Minibinder Design Against a DUF2188 Domain-Containing Protein

The target is a DUF2188 domain-containing protein from Ureaplasma.

Target sequence: MATVAKKSTTKTQSTEKAAPKPTYYLSPYGDKGWKIMKRGGVRVTKVFKTKKEALEYSKTLCKNQEAVIFIQRKDGSFQDVKNYRDE

Starting design, a 90-residue minibinder: MSEFIKYLKEMLKKIPSMSDKEARDYLKKAIPILEKMVADKDNKQIKSFLKAAKRMLNGKSSSLKGSSKNTYIYMIEALYDLAMAAKEQQ

Co-folded model of the target and the binder:
């Protein structure tokens, strides 16, 4: 007796053309540090002592991954966005 | 918050068919509407994001000078994530 194959009805609804490319946040870390963290991620990608170092690293990171990065000020407010995805 | 999120979804639906200039003009008008929808005691990070977006769109931000409409889409997607996170915390 053959068992009836069960069917899966799970279906992806996302558009097939919309490949997800990462988005990052450049945020304060501690009193004087900075972190880069992927949107929706749970771990910090990298920590830096200065914003300049973080920005330099973010440029290479985001260009290589065609990413967007949102940049925050020391007080956590949003300052800027850099789009390397479409550049 | 539900109306706010619904409005963001409609923006994401409409913007792709616009030109870059149309999208920028649309977003400049939409931001004040979004600011009004934010509940008074609610989310200062959302309010900060909207204020920054308004400043960048109305000022001469080098980050947005000559930007494609895709940058505006990414900003709205980020705002959507902030709104979803705020909904979960309340």
């Amino acid at each position: 007796m053959a068992t009836v194959a069960k069917k899966s009805t799970t279906k992806t609804q996302s558009t097939e053309k919309a490949a997800p490319k990462p988005t990052y946040y450049l945020s304060p870390y501690g009193d004087k540090g900075w972190k880069i963290m992927k949107r929706g991620g749970v771990r910090v990608t990298k920590v830096f002592k200065t914003k300049k170092e973080a920005l330099e690293y973010s440029k290479t990171l985001c260009k290589n991954q065609e990413a967007v990065i949102f940049i925050q000020r020391k007080d956590g407010s949003f300052q800027d966005v850099k789009n390397y995805r479409d550049e | 918050m539900s109306e706010f999120i619904k409005y963001l979804k409609e923006m994401l639906k409409k913007i792709p068919s616009m030109s870059d200039k149309e999208a920028r003009d649309y977003l400049k008008k939409a931001i004040p509407i979004l600011e009004k929808m934010v509940a008074d005691k609610d989310n200062k990070q959302i309010k900060s994001f909207l204020k920054a977006a308004k400043r960048m769109l109305n000022g001469k931000s080098s980050s947005l000078k000559g930007s494609s409409k895709n940058t505006y889409i990414y900003m709205i997607e980020a705002l959507y994530d902030l709104a979803m996170a705020a909904k979960e915390q309340q």

The structures and the binding effects described here are all computed predictions; nothing has been measured in a laboratory.

1. The first variant makes the edit N70S in helix 4 of the binder, and it is predicted to improve binding over the reference, here the starting design. N70 hydrogen-bonds to the target's D86 and also lies against it. S70 keeps the touch but loses the hydrogen bond. Nearby, binder residue M56 gains contact with the target's V81, while the T71 side chain and the S68 backbone each gain a hydrogen bond to the target's E87. A plausible reading is that these new contacts outweigh the lost one. N70S is carried forward, and this variant becomes the reference.

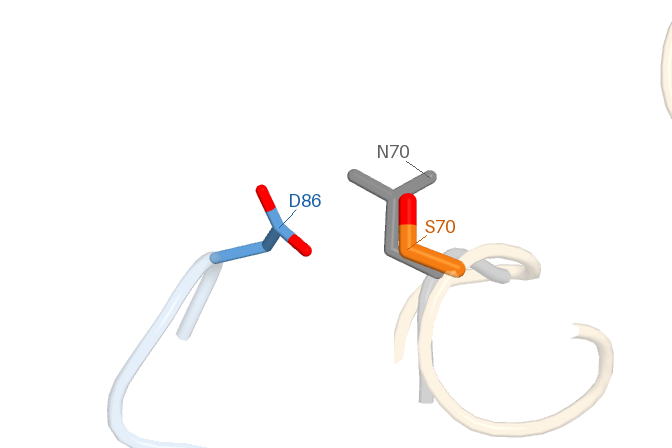
Close-up of N70S, with the old side chain in gray, the new one in orange and the target's D86 in blue. Here and below, any dashes link polar atoms that lie close in one sampled model; some don't hold up in repeat predictions, and the text doesn't count them.

2. The next variant carries S63T, in the loop between helices 3 and 4. This edit is predicted to weaken binding. In the reference, the S63 side chain hydrogen-bonds to the target's D80 and to the backbone of V81. T63 has neither bond and only grazes the target's K82. The binder's hydrogen bonds to E87 also disappear, as does S70's contact with D86, though binder residue E77 gains a salt bridge with the target's R39. Threonine keeps the hydroxyl but is bulkier, which may be why it fits less well here. The reference stays as it was.

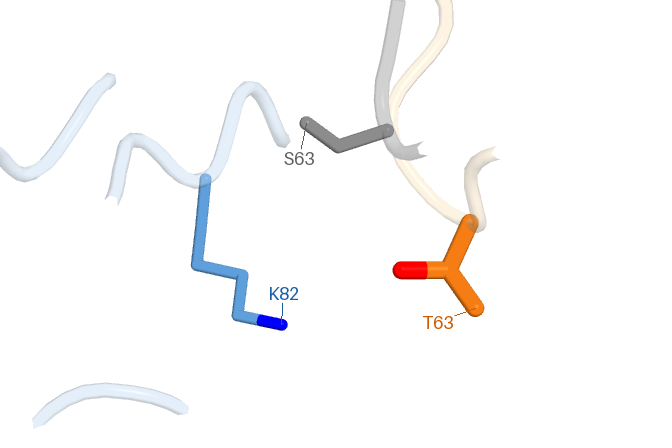
Close-up of S63T, with the old binder laid onto the new pose and the target's K82 shown.

3. Two edits in helix 3, F49L + R55W, make up this variant, which is less likely to bind than the reference, by the model. F49 rests on two aromatic target residues, F70 and F78; L49 has no lasting contact. R55 hydrogen-bonds to the backbone of the target's Q79 but sits near R73, a like charge. W55 gives up that bond and lies against D80 and V81 instead. The whole pose shifts, and S48 loses its hydrogen bond to the backbone of F78. The lost contact with F70 and F78 may well matter, but the two edits are not separated, so neither can be blamed alone. The reference is unchanged.

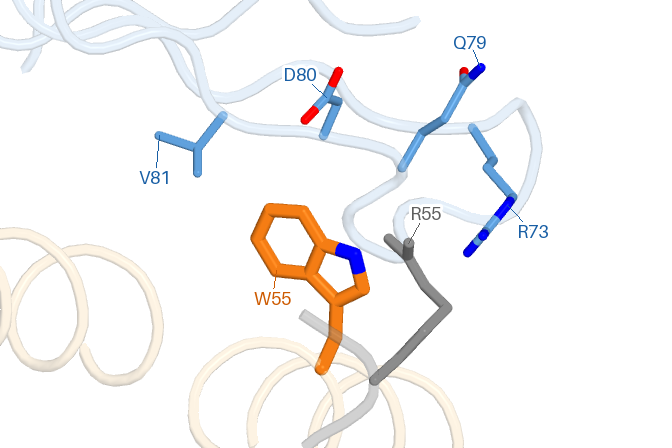
Close-up of R55W, with the target's R73, Q79, D80 and V81.

4. F49M + A52V, again in helix 3, is predicted to strengthen binding. M49 stays on the target's F70 and F78, just as F49 does. A52 touches F78, whereas V52 reaches Q79 and D80. One turn back along the helix, Q45 gains a hydrogen bond to the backbone of the target's G76 and contact with F78, and S48 now touches F78 as well. There are losses too: M56 leaves D80, and S63 no longer hydrogen-bonds to D80. Methionine is nonpolar, which suits the aromatic pair it rests on, but the benefit cannot be divided between the two edits. Both are carried forward in the new reference.

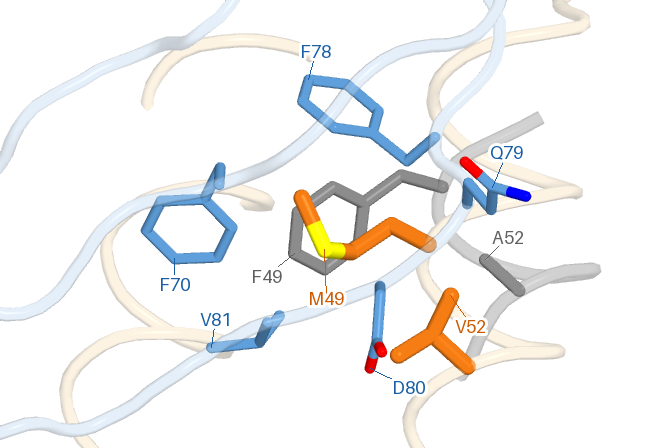
Close-up of F49M + A52V, with the target's F70, F78, Q79, D80 and V81.

5. Q45A + S48A trims two polar side chains of helix 3 to alanine, and the variant is predicted to impair binding severely. In the reference, the Q45 side chain hydrogen-bonds to the backbone of the target's G76 and touches F78. S48 hydrogen-bonds to the backbone of F78 and lies against S77 and F78. For the variant, the model finds no placement reliable enough for contacts to be read. Alanine's side chain cannot form hydrogen bonds, so losing those to the target's backbone is a likely cause, but how much each position contributes is unknown. The reference stands.

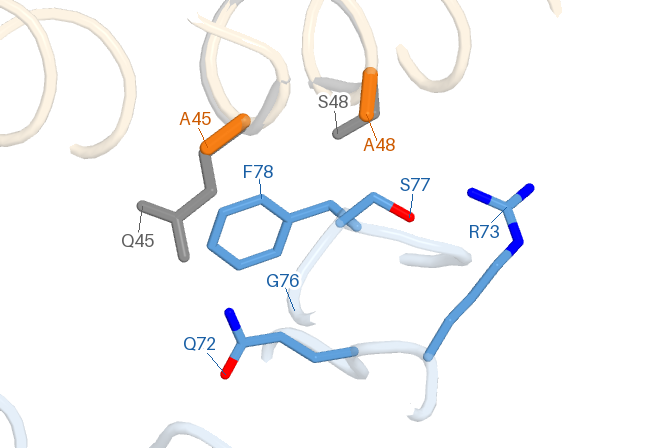
Close-up of Q45A + S48A, with the variant laid onto the earlier design's pose beside the target's Q72, R73, G76, S77 and F78.

6. With K44T, at the start of the same stretch of helix 3, predicted binding is about the same as the reference's. K44 lies against the target's S77, and so does T44. The edit removes a positive charge and shortens the side chain, yet the one listed contact survives, which probably explains the small effect. The edit is not carried forward.

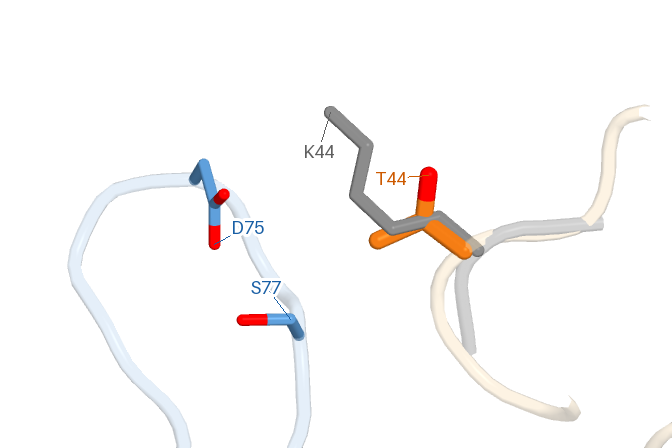
Close-up of K44T, with the target's D75 and S77.

7. This variant combines S68G, in the loop, with A78N, in helix 4. It is more likely to bind than the reference, by the model. S68 makes only a passing touch on the target's N83, and G68 makes no lasting contact. At the other site, A78 rests on the target's F70; N78 keeps that contact, adds one with Y25 and hydrogen-bonds to Y25. Asparagine's polar side chain can pair with a tyrosine hydroxyl where alanine's cannot, so A78N is the likelier source of the gain, though the two edits are never tried apart. Both go into the new reference.

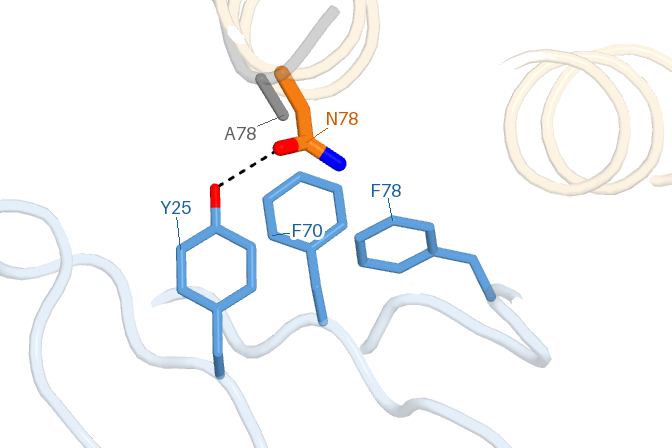
Close-up of A78N, with the target's Y25, F70 and F78.

8. S67A + Y74P, one edit in the loop and one in helix 4, is predicted to weaken binding. Residue 67 has no lasting target contact before or after. Y74 lies against the target's V68 and R85 and hydrogen-bonds to R85, while P74 touches V68 and F70 and loses R85 altogether. V52 picks up contacts with F78 and V81, and S70 one with R85, but M75 loses V81. Proline's side chain has no polar group to replace the tyrosine hydroxyl, which may account for the result. The reference is kept.

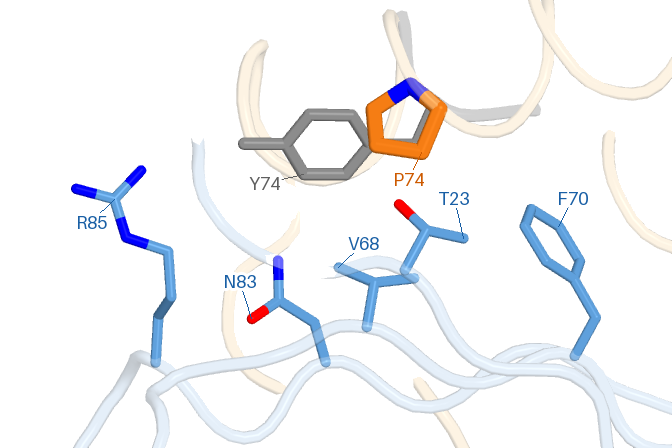
Close-up of Y74P, with the target's T23, V68, F70, N83 and R85.

9. Y74P returns here with a different partner, the loop edit K60Y, and K60Y + Y74P is predicted to weaken binding by a wide margin. Neither K60 nor Y60 has a lasting contact with the target. P74 again trades R85 for F70 while staying on V68. This time the pose shifts, and R55 loses its hydrogen bond to the backbone of the target's Q79, although E77 gains a salt bridge with R39. The missing hydrogen bond to R85 is common to both proline variants; why this one fares so much worse is not clear from the contacts. The reference does not change.

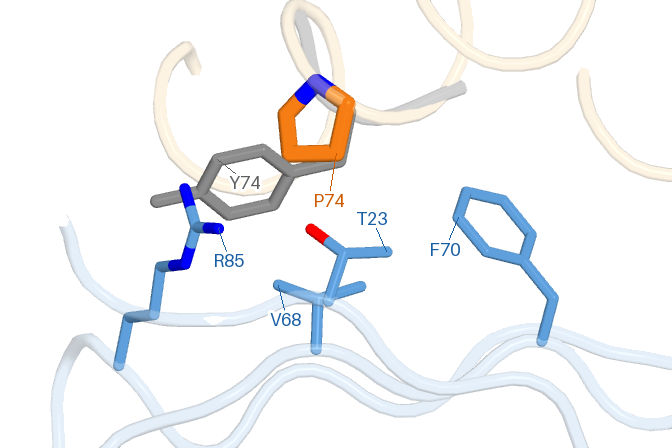
Close-up of Y74P, with the old binder laid onto the new pose and the target's T23, V68, F70 and R85.

10. Y74F + D81Q alters two positions of helix 4, and the model expects much weaker binding. F74 still lies against the target's V68 and R85, but without a hydroxyl it cannot make the hydrogen bond to R85. D81 forms a salt bridge with the target's R39; Q81 has no charge and no lasting contact. M56 gains V81. Each edit removes a polar link to a positively charged arginine, a reasonable explanation for the large loss, but the variant does not show which matters more. The reference holds.

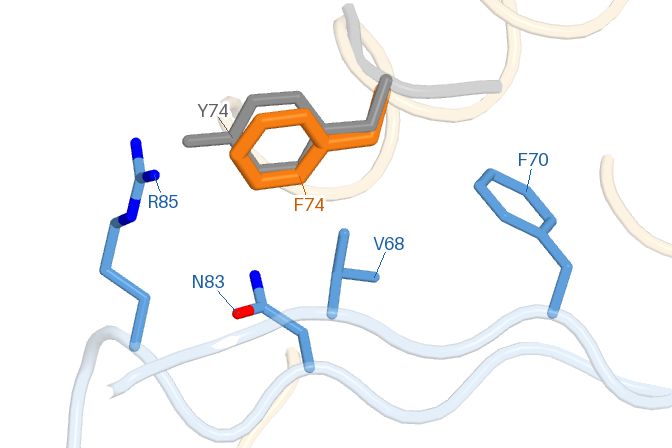
Close-up of Y74F, with the target's V68, F70, N83 and R85.

11. K60Y is now paired with T71L, in helix 4, and K60Y + T71L is predicted to impair binding. Residue 60 again has no lasting contact in either form. T71 hydrogen-bonds to the target's N83. L71 touches N83 and V81 but has no polar group with which to bond, and leaving N83 without its partner may be the cost. M56 gains contact with V81, evidently not enough to compensate. The reference remains in place.

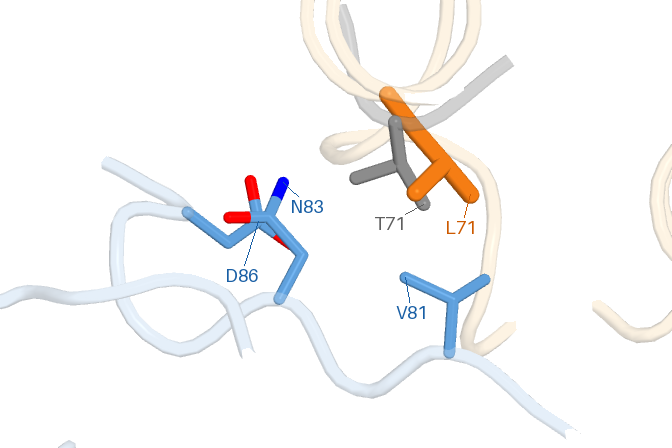
Close-up of T71L, with the target's V81, N83 and D86.

12. Tried alone, T71L is also predicted to weaken binding, so this edit is enough to do harm without K60Y. The hydrogen bond to the target's N83 is lost again, and L71 now rests on V68. Elsewhere, K44 gains a salt bridge with D75 and V52 gains F78, while Y74 loses its contact with R85 and M75 loses V81. Leucine finds a different nonpolar contact in each variant, yet neither appears to make up for the polar one. The reference is retained.

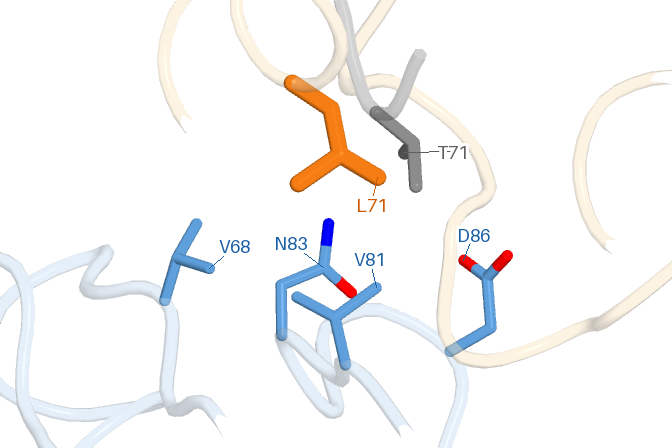
Close-up of T71L, with the target's V68, V81, N83 and D86.

13. S63T is tested again, now in the current reference, and predicted binding hardly moves. S63 no longer has any lasting contact with the target, and T63 has none either. In the earlier test the serine had hydrogen bonds to lose; here it has none, which probably explains the different outcome. The effect of an edit depends on the design that receives it. This one is not carried forward.

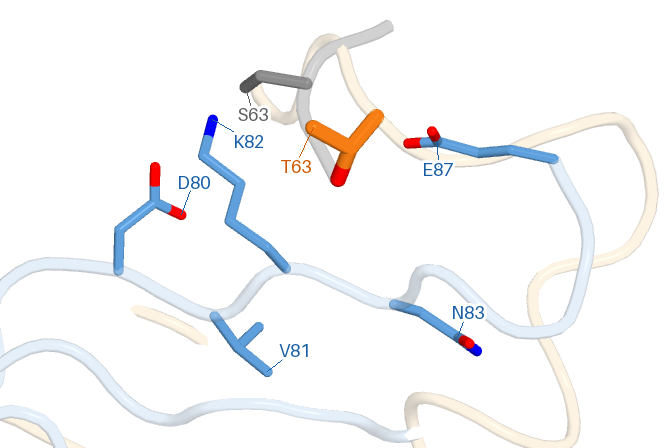
Close-up of S63T, with the target's D80, V81, K82, N83 and E87.

14. K60Y by itself leaves predicted binding about level with the reference. The loop residue has no lasting contact as lysine or as tyrosine, so swapping a charged side chain for an aromatic one has little to act on. This also suggests that K60Y was not the main problem in the two earlier pairs that included it. The reference stays the same.

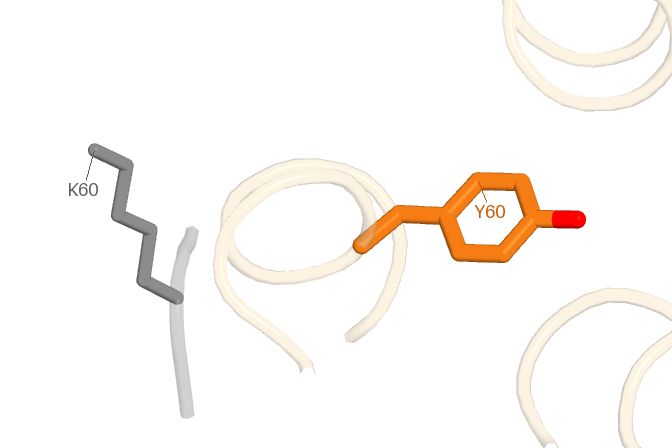
Close-up of K60Y, with the old binder laid onto the new pose and no target residue close enough to be drawn.

15. L64Y + K65I changes two neighbouring loop residues, and the variant is less likely to bind, by the model. Residue 64 has no lasting contact before or after. K65 just brushes the target's D86, while I65 lies against N83 and Y84. The contacts therefore increase even as the prediction worsens. Losing a positive charge near the acidic D86 may contribute, but the edits are not separated and the contacts do not settle the matter. The reference is unaltered.

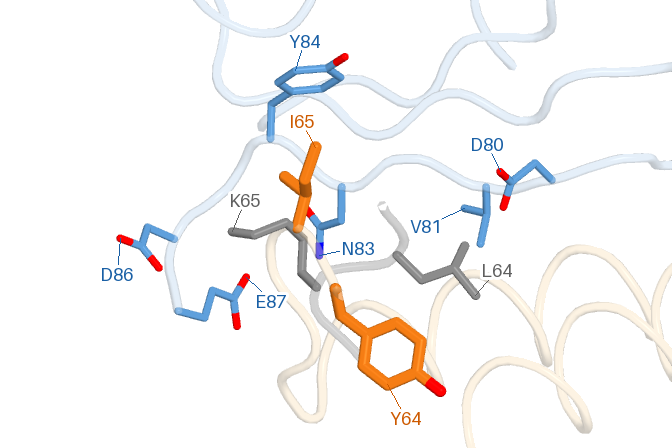
Close-up of L64Y + K65I, with the target's D80, V81, N83, Y84, D86 and E87.

16. Y74H, a single edit in helix 4, is predicted to weaken binding greatly. H74 stays on the target's V68 and gains a hydrogen bond to T23, but both the contact and the hydrogen bond with R85 are gone. K44 gains a salt bridge with D75, and V52 gains F78 and V81, without rescuing the variant. Proline, phenylalanine and histidine all lose the hydrogen bond to R85, so that bond is the most consistent explanation at this position. The reference keeps Y74.

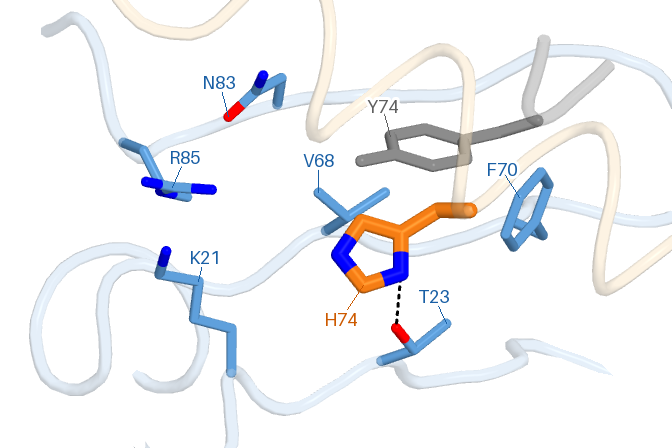
Close-up of Y74H, with the target's K21, T23, V68, F70, N83 and R85.

17. S63V, back in the loop, makes little difference to predicted binding. Neither S63 nor V63 has a lasting contact with the target, so exchanging a polar side chain for a nonpolar one probably matters little at this site. The edit is not carried forward.

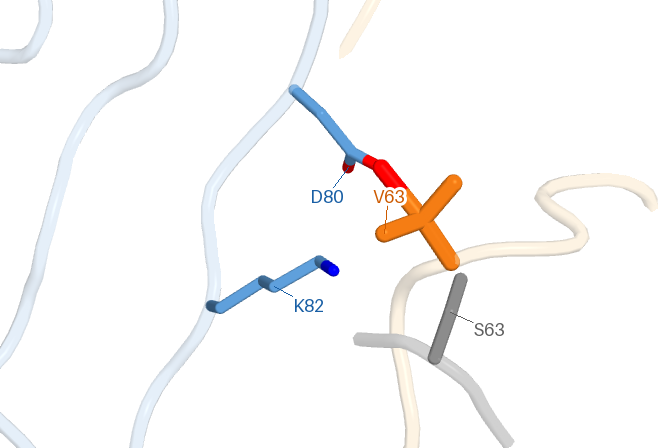
Close-up of S63V, with the target's D80 and K82.

The best design overall is the variant that introduced S68G + A78N. It also carries N70S, F49M and A52V, and it is predicted to bind far better than the starting design.

Final design: MSEFIKYLKEMLKKIPSMSDKEARDYLKKAIPILEKMVADKDNKQIKSMLKVAKRMLNGKSSSLKGSGKSTYIYMIENLYDLAMAAKEQQ

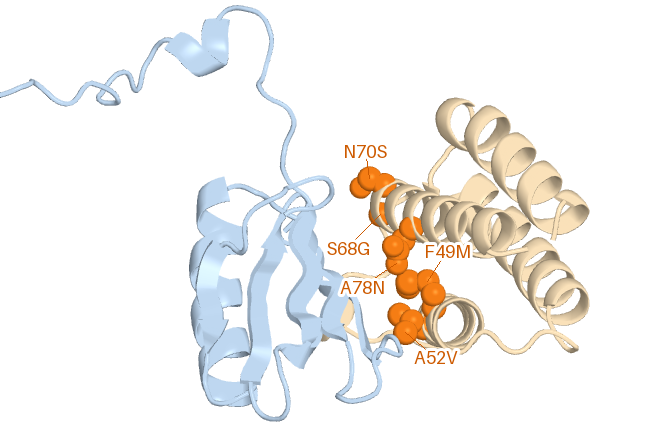
The whole final complex, with the target in pale blue, the binder in pale orange and the side chains that differ from the start as orange spheres.

What this target wants from a binder

The predictions favor two helices that meet the target with a mix of nonpolar contact and well-placed polar groups. In helix 3, positions 45 and 48 appear to need side chains that can hydrogen-bond to the target's backbone at G76 and F78, as glutamine and serine do; removing both is predicted to be very costly. Position 49 favors a nonpolar side chain that stays on F70 and F78. Methionine does so in an improved variant, while leucine loses the contact in a weaker one, though each was tested alongside another edit. Valine at 52 comes with the same improvement and the same doubt.

In helix 4, position 74 gives the most consistent lesson: keep tyrosine, which combines contact with V68 and a hydrogen bond to R85. Position 71 favors threonine, whose hydrogen bond to N83 is not replaced by leucine's nonpolar contacts. Asparagine at 78 is a promising partner for Y25, and an acidic residue at 81 suits R39, but neither edit was isolated.

The loop is more forgiving where it stays clear of the target, as at 60 and, in the final design, 63. The predictions advise against giving up a specific polar link for extra nonpolar contact, and against assuming that more contacts mean stronger predicted binding.